# Minibinder variants against beta-phosphoglucomutase

The target is beta-phosphoglucomutase from an Anaerolineae bacterium.

Target sequence: MRERKELEGTEGTQGGRGAVIFDMDGVMVDTAEQHYAAWQRVFAEVGREFSEAEFRATFGMRNPEILRRFLGDDLSEERIEELGRRKEVYYRDLVREQVRPAPGLLSLLRELRAHGFKIAVGTSAPRENIELVLEALEISEEMDAVVGGADVVQGKPAPDTFLLAARRCGVPPERCLVIEDAPAGLAAARAAGMRSIGITGTKPRQALSEADLVVDSLTEVGVEVVERLLNLKG

Starting binder: MSLEERIKEAIRQRITRILYEETAVFAKMRGHRERAAELYARGGSGADRAEAERLERLADGNERELDRLEATRARLAALVQ

The predicted pose of the binder on its target:
């Protein structure tokens, strides 16, 4: 049998090497600081100090639960909705002004483009949050595809978000690399037939064991790592 | 799980299968077009041109298949709203 493997090697073709699909929250950006500042402002307006320890103890809870916990169980539903809306307005204003790319993001995006990779976002976030983040970071034009929660009928851990991102990039799933910070997203990548990098921060390293590689920062991710995980160099 | 929930879940799974089919078909289409472009760029023989033209026809068929898959997925998505 012949050993002509170059006939199956579509890897490395210019403009078709592969895609890197980024989750947004916990990967491209960290917005915990903006959440805390928004809460501090809301609580200050009602005469209450809100500490970092209190924030850490309640991060991830829904707005009504946080408000009841610190302002009392007898808060009316109207008051809870008002304060929650106010918090989200402050949060969005802060994100618009203060959001910063995760360390290494911008350098990695430039490197990927220079080496012929497609770049996509695959997130559960609503369109407004995606647009806000991409505009604030001035990277809207760097994306070949943007897929959010409204684009799919099933979110992570279903593969739909990442499959749609790959489709919009024109890249087969086996040439896609997902970068994620959560087990549900890593499961979605596996279900999509894609390779993955897990980024620590939101979850400890042990929770990210489904990933093909676990890193603490995008600064550990260069094109050579992407090429290795996608088997693009022999 | 109720019958209605089972039906919606089946539809969601069908949508996912269609998405996977779309990515596979698109990858084939792109591969055919890239290979055809390589053959044209070689300034090649009549055999090279004939092969490139064949690949372009395959890619055109893939494109029509993608259109049908996308339309089907959109109709199914409407059923689970």
């Amino acid at each position: 049998m012949r050993e002509r493997k170059e006939l199956e090697g579509t890897e490395g073709t210019q403009g078709g090497r592969g895609a890197v699909i980024f989750d947004m929250d916990g990967v491209m950006v960290d917005t915990a600081e903006q959440h805390y500042a928004a809460w501090q402002r809301v609580f200050a307006e009602v005469g209450r100090e809100f500490s970092e320890a209190e924030f850490r103890a309640t991060f991830g809870m829904r707005n009504p639960e946080i408000l009841r916990r610190f302002l009392g169980d007898d808060l009316s539903e109207e008051r809870i909705e008002e304060l929650g809306r106010r918090k989200e307005v402050y949060y969005r204003d802060l994100v618009r002004e203060q959001v910063r790319p995760a360390p290494g993001l911008l350098s990695l995006l430039r490197e990927l483009r220079a080496h012929g990779f497609k770049i996509a976002v695959g997130t559960s976030a609503p369109r407004e949050n995606i647009e806000l983040v991409l505009e604030a970071l001035e990277i809207s034009e760097e994306m070949d595809a943007v897929v959010g929660g409204a684009d799919v009928v099933q979110g992570k851990p279903a593969p739909d978000t990442f499959l749609l991102a790959a489709r919009r990039c024109g890249v087969p799933p086996e040439r896609c690399l997902v970068i994620e910070d959560a087990p549900a997203g890593l499961a979605a990548a596996r279900a999509a037939g894609m390779r993955s990098i897990g980024i620590t921060g939101t979850k400890p390293r042990q929770a990210l064991s489904e990933a093909d590689l676990v890193v603490d920062s995008l600064t550990e991710v260069g094109v050579e790592v992407v090429e290795r995980l996608l088997n693009l160099k022999g | 799980m109720s019958l209605e929930e089972r039906i919606k879940e089946a539809i969601r799974q069908r949508i996912t299968r269609i998405l996977y089919e779309e990515t596979a078909v698109f990858a084939k289409m792109r591969g055919h077009r890239e290979r055809a472009a390589e053959l044209y760029a070689r300034g090649g023989s009549g055999a090279d041109r004939a092969e490139a033209e064949r690949l372009e026809r395959l890619a055109d068929g893939n494109e029509r298949e993608l259109d049908r898959l996308e339309a089907t997925r959109a109709r199914l998505a409407a059923l689970v709203q």

All structures and changes in binding here are computed, not measured.

## The central face and its flanks

Does a mutant with L19->V and F26->H bind more tightly than the starting design, our first incumbent? On binder helix 1, L19 rests on target D160, L163 and L164, and F26 on target R167 and G170.

Prediction: No, far less tightly. The mutant has no reliable placement on the target. A shorter valine and a more polar histidine probably give up nonpolar contact, though either edit could be responsible.

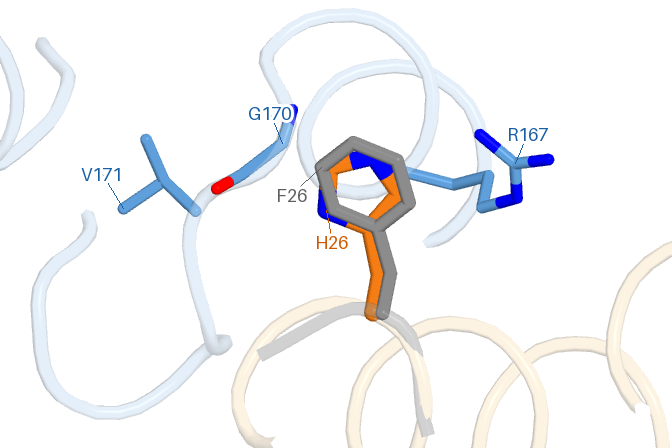
F26->H overlaid on the earlier pose by target R167, G170 and V171, with the old side chain gray, the new one orange and target residues blue. Each close-up shows one of several predicted models, with close polar atoms joined by dashes; the text follows the consensus of the predictions, so the two can differ.

Does binding rise after R73->Y? On binder helix 2, R73 only grazes target L164.

Prediction: No, it falls sharply. The tyrosine brushes target D151, V152 and V153, while binder T16 loses its packing on target D160 and binder R30 its hydrogen bonds to the target backbone. The bulky ring may disturb how helix 1 sits.

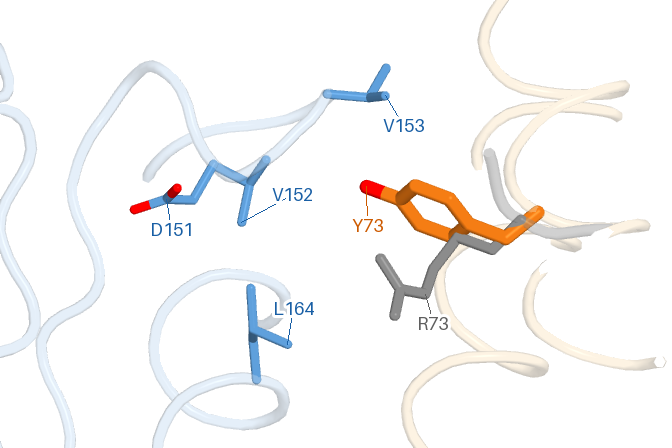
R73->Y with target D151, V152, V153 and L164.

Does E9->D improve binding? On binder helix 1, E9 makes only glancing contact with target Q154.

Prediction: No; binding is neither better nor worse, and the incumbent stays. The aspartate has no lasting contact, the binder shifts, and its R30 loses hydrogen bonds to the backbone of target G15 and G170. Those bonds alone thus seem unlikely to explain the previous drop.

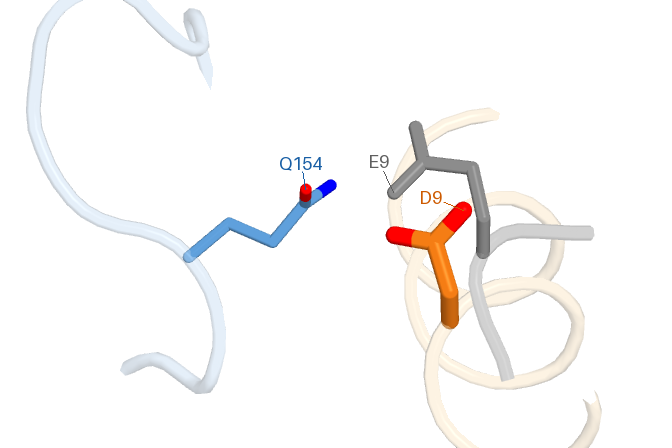
E9->D beside target Q154.

## Polar contacts around target R167 and D160

Can I order E70->Q without worrying about losing binding? On binder helix 2, E70 forms a salt bridge with target R167.

Prediction: No, binding likely drops steeply. No dependable bound arrangement emerges. Glutamine is about the size of glutamate but neutral, which suggests that the charge is what matters.

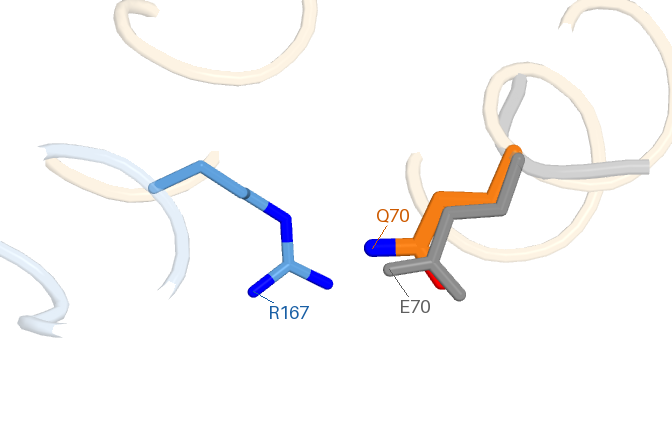
E70->Q overlaid on the earlier pose beside target R167.

Does the E22->F mutant bind more tightly than the incumbent? Binder E22 makes its own salt bridge to target R167, from helix 1.

Prediction: No, much less tightly. Where the binder sits becomes uncertain. Although an aromatic ring can stack against arginine, here it apparently cannot replace an opposite charge.

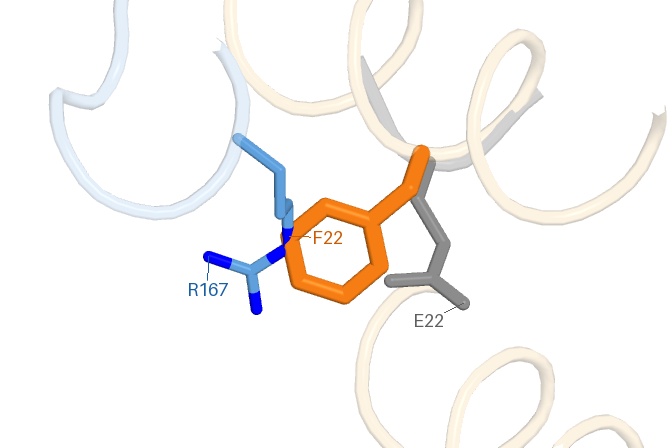
E22->F overlaid on the earlier pose beside target R167.

Does binding rise after T16->K and Y20->F on helix 1? Binder T16 hydrogen-bonds to target Q154 and D160 and lies against P159 and D160, while binder Y20 leans on target L163.

Prediction: No, it falls a long way. No convincing complex forms. Lysine may be too long for threonine's close-range bonds, despite the nearby acid, but the loss of tyrosine's hydroxyl could also contribute.

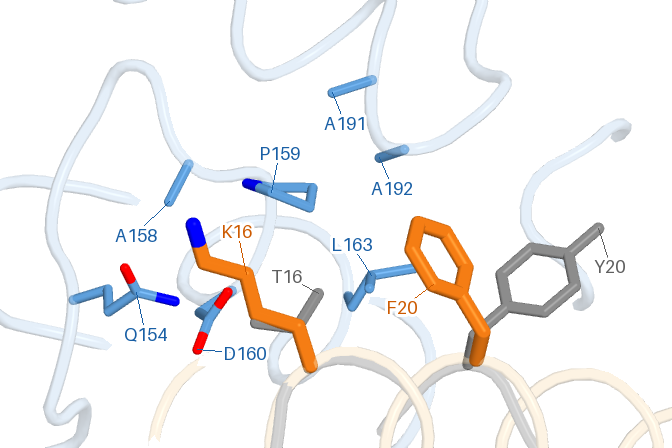
T16->K and Y20->F overlaid on the earlier pose near target Q154, P159, D160, L163 and A191.

## Around the target's V153 loop

Do R12->K and F26->L together improve binding? On helix 1, binder R12 lies against target Q154, with a backbone hydrogen bond between them, and binder F26 covers target R167 and G170.

Prediction: Yes, an improvement, and this mutant becomes the incumbent. Lysine keeps the arginine's contacts and adds packing against target V153, while leucine meets the same residues as the ring did. Either the added packing or a better leucine fit could explain the gain.

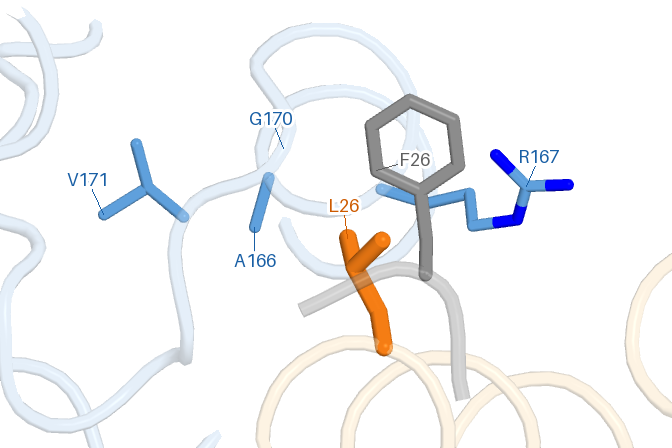
F26->L with target A166, R167, G170 and V171.

Can I order K12->N with I15->N and expect to keep binding? Binder K12 contacts target V153 and Q154, and binder I15, a helical turn along, also meets V153.

Prediction: No, binding likely drops a great deal. The mutant cannot be placed with confidence. Short, polar asparagines probably make poor partners for the target's valine, though their separate effects are unknown.

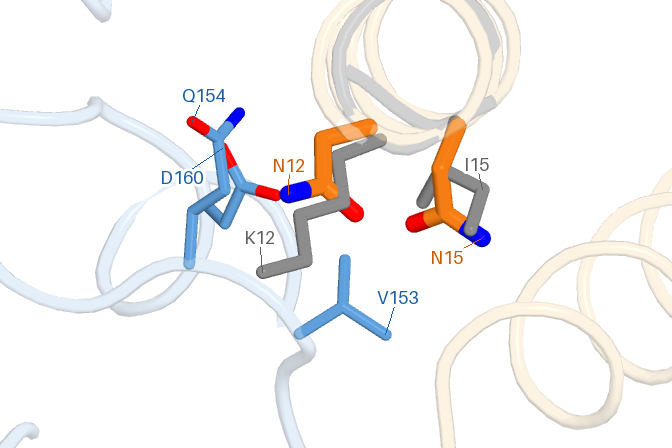
K12->N and I15->N with target V153, Q154 and D160.

Does the I15->V mutant bind more tightly than the incumbent? The edit trims a carbon from a binder side chain resting on target V153.

Prediction: Yes, more tightly, and the edit carries forward. Valine keeps that contact. Farther off, binder L26 trades target R167 for V171, binder L66 settles against target R167, and binder E34 gains a salt bridge to target R175. A smaller, still nonpolar residue may let both helices seat better.

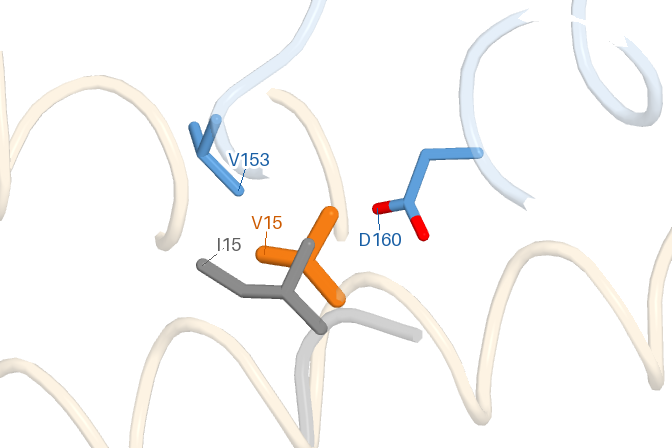
I15->V with target V153 and D160.

Does binding rise after V80->T? Binder V80, late in helix 2, also sits against target V153.

Prediction: No, it stays flat, and the edit is not kept. Threonine only skims that valine, suggesting that this outlying contact contributes little.

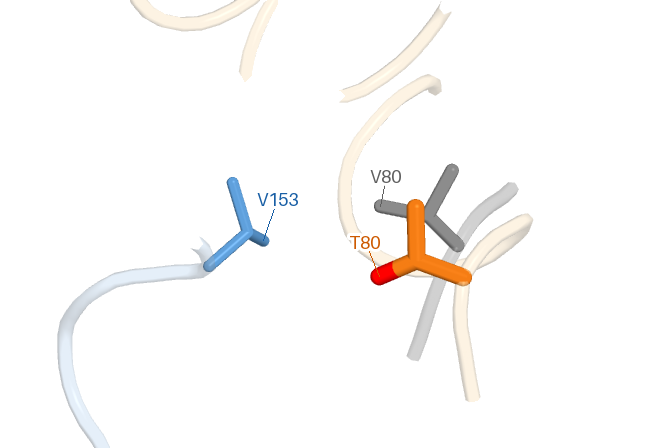
V80->T beside target V153.

## The rim near target G170 and the adjoining face

Do R30->N and L66->F improve binding? On helix 1, binder R30 hydrogen-bonds to the backbone of target G16 and lies against P172 and the like-charged R175. On helix 2, binder L66 touches target R167.

Prediction: No, a regression. Asparagine bonds to the backbone of target G170, and phenylalanine still meets R167. The binder shifts, its Y20 leaving target P159 and its L26 moving from target G170 and V171 to R167. That rearrangement may be the cost, and either edit could drive it.

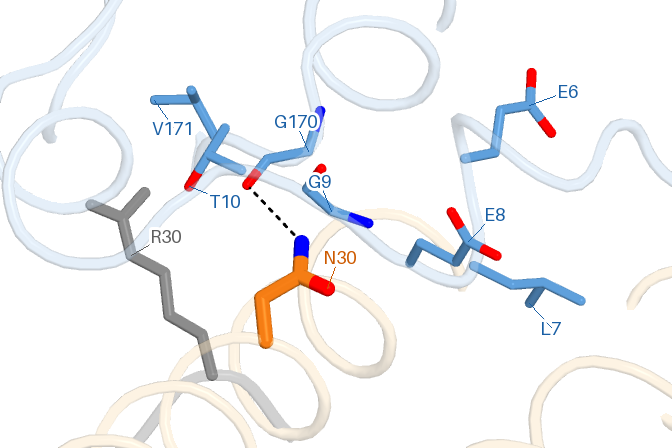
R30->N with target E6 through T10, G170 and V171.

Can I order E63->D with D67->Q without risking binding? Neither of these residues on binder helix 2 touches the target consistently.

Prediction: Yes, binding should hold steady, though the incumbent stays. The replacements make no lasting contact either, which probably explains the tolerance.

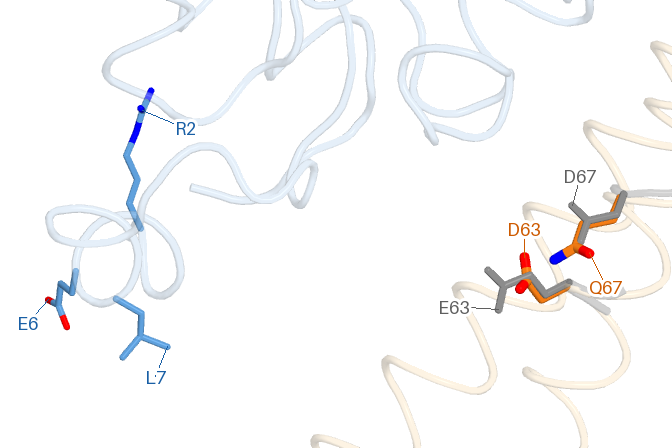
E63->D and D67->Q with target R2, E6 and L7.

Does a mutant with R30->K and E70->N bind more tightly than the incumbent? Binder R30 reaches target G16, P172 and R175, and binder E70 pairs with target R167.

Prediction: No, far less tightly. In a shifted pose, lysine rests on target G170, asparagine finds no stable partner, and binder L66 leaves target R167. The lost salt bridge is the likeliest cause, given E70->Q, although the lysine may share the blame.

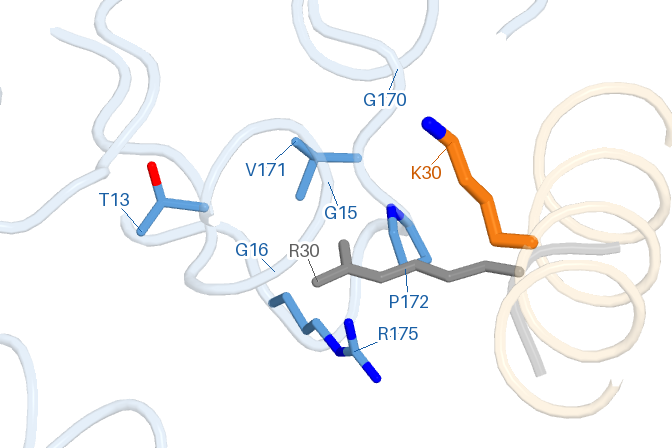
R30->K near target G15, G16, G170, P172 and R175.

## Along the middle and end of binder helix 1

Does binding rise after T23->A? Binder T23 sits against target L163 and P173.

Prediction: Yes, it rises, giving a new incumbent. Alanine keeps only the proline contact, and binder R73 comes near the like-charged target R167. These contacts do not explain the gain; alanine's stronger preference for helices might.

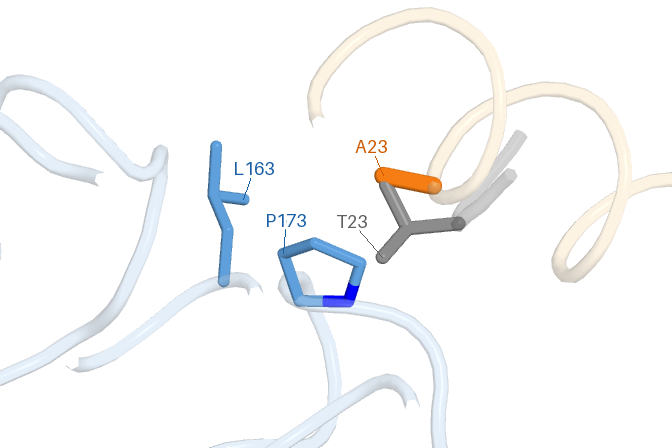
T23->A with target L163 and P173.

Is L19->G an improvement in binding? Binder L19 nestles against D160, L163 and L164 on a target helix.

Prediction: No, a large regression. No trustworthy pose remains. Glycine removes the nonpolar side chain and may also loosen the binder's helix. The earlier mutant containing L19->V likewise fits a need for leucine's reach.

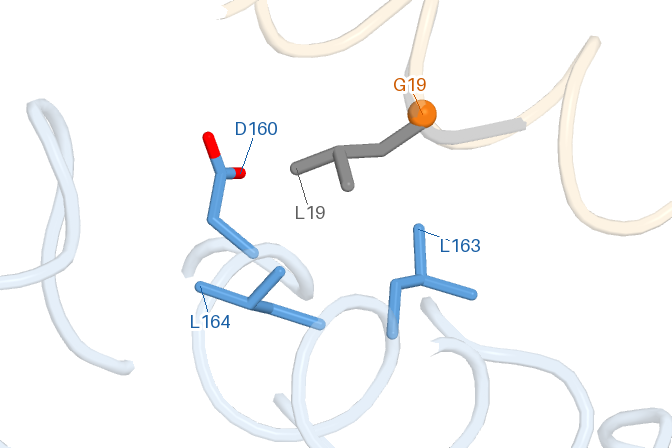
L19->G overlaid on the earlier pose by target D160, L163 and L164.

Can I order L26->A with Q81->T without fear of losing binding? Binder L26 covers target G170, V171 and P172, and Q81, at the binder's tail, touches target V153.

Prediction: No, binding likely drops. Alanine meets target R167, and threonine hardly reaches V153. As the binder shifts, its K12 loses packing on target V153, its T16 loses packing on D160, and its Q13 loses a hydrogen bond to Q154. Alanine may be too small to cover the target loop, but neither edit is tested alone.

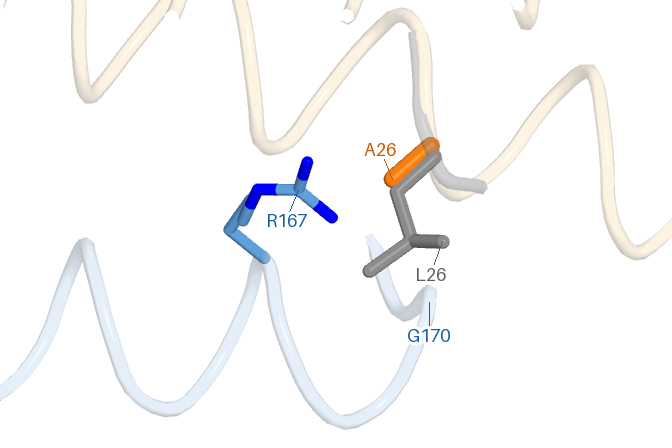
L26->A by target R167 and G170, with the old binder overlaid on the new pose.

Does the E34->D mutant bind more tightly than the incumbent? Binder E34 forms a salt bridge with target R175.

Prediction: No, about as tightly, so the incumbent stays. Aspartate preserves the bridge, suggesting that either acid serves. Binder R30 loses its hydrogen bonds to the backbone of target G16 and G170 at no evident cost.

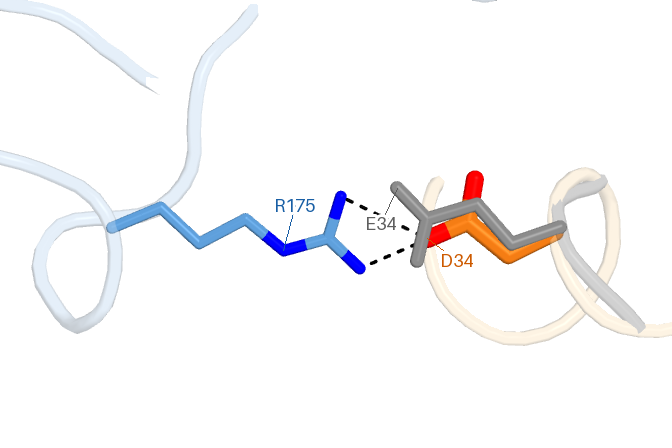
E34->D by target R175, with the old binder overlaid on the new pose.

## The whole interface

The best design overall carries R12->K, I15->V, T23->A and F26->L. It is predicted to bind far better than the start, with a confidently modelled interface.

Final sequence: MSLEERIKEAIKQRVTRILYEEAAVLAKMRGHRERAAELYARGGSGADRAEAERLERLADGNERELDRLEATRARLAALVQ

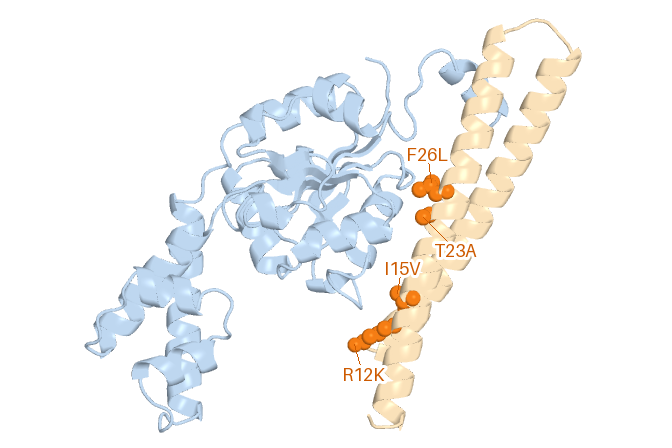
The final complex, with the target pale blue, the binder pale orange and side chains that differ from the start as orange spheres.

The predictions favor glutamates at binder positions 22 and 70, both paired with target R167, and a leucine at 19 against target D160, L163 and L164. They also favor keeping binder T16, which hydrogen-bonds to target Q154 and D160, and binder Y20, which bonds to the backbone of target A191, though these positions are only tested together.

Around that core, they favor compact nonpolar side chains: valine at binder position 15 against target V153, and alanine at 23 against target P173. Lysine at binder position 12 and leucine at 26 are favored as a pair. Binder positions 9, 34, 63, 67 and 80 tolerate the mild edits tried.

The predictions argue against removing either acid facing target R167, shrinking binder L19 or putting tyrosine at binder position 73. With less certainty, since the evidence comes from paired edits, they also disfavor asparagines at binder positions 12 and 15, lysine at 16, histidine or alanine at 26, and replacing R30.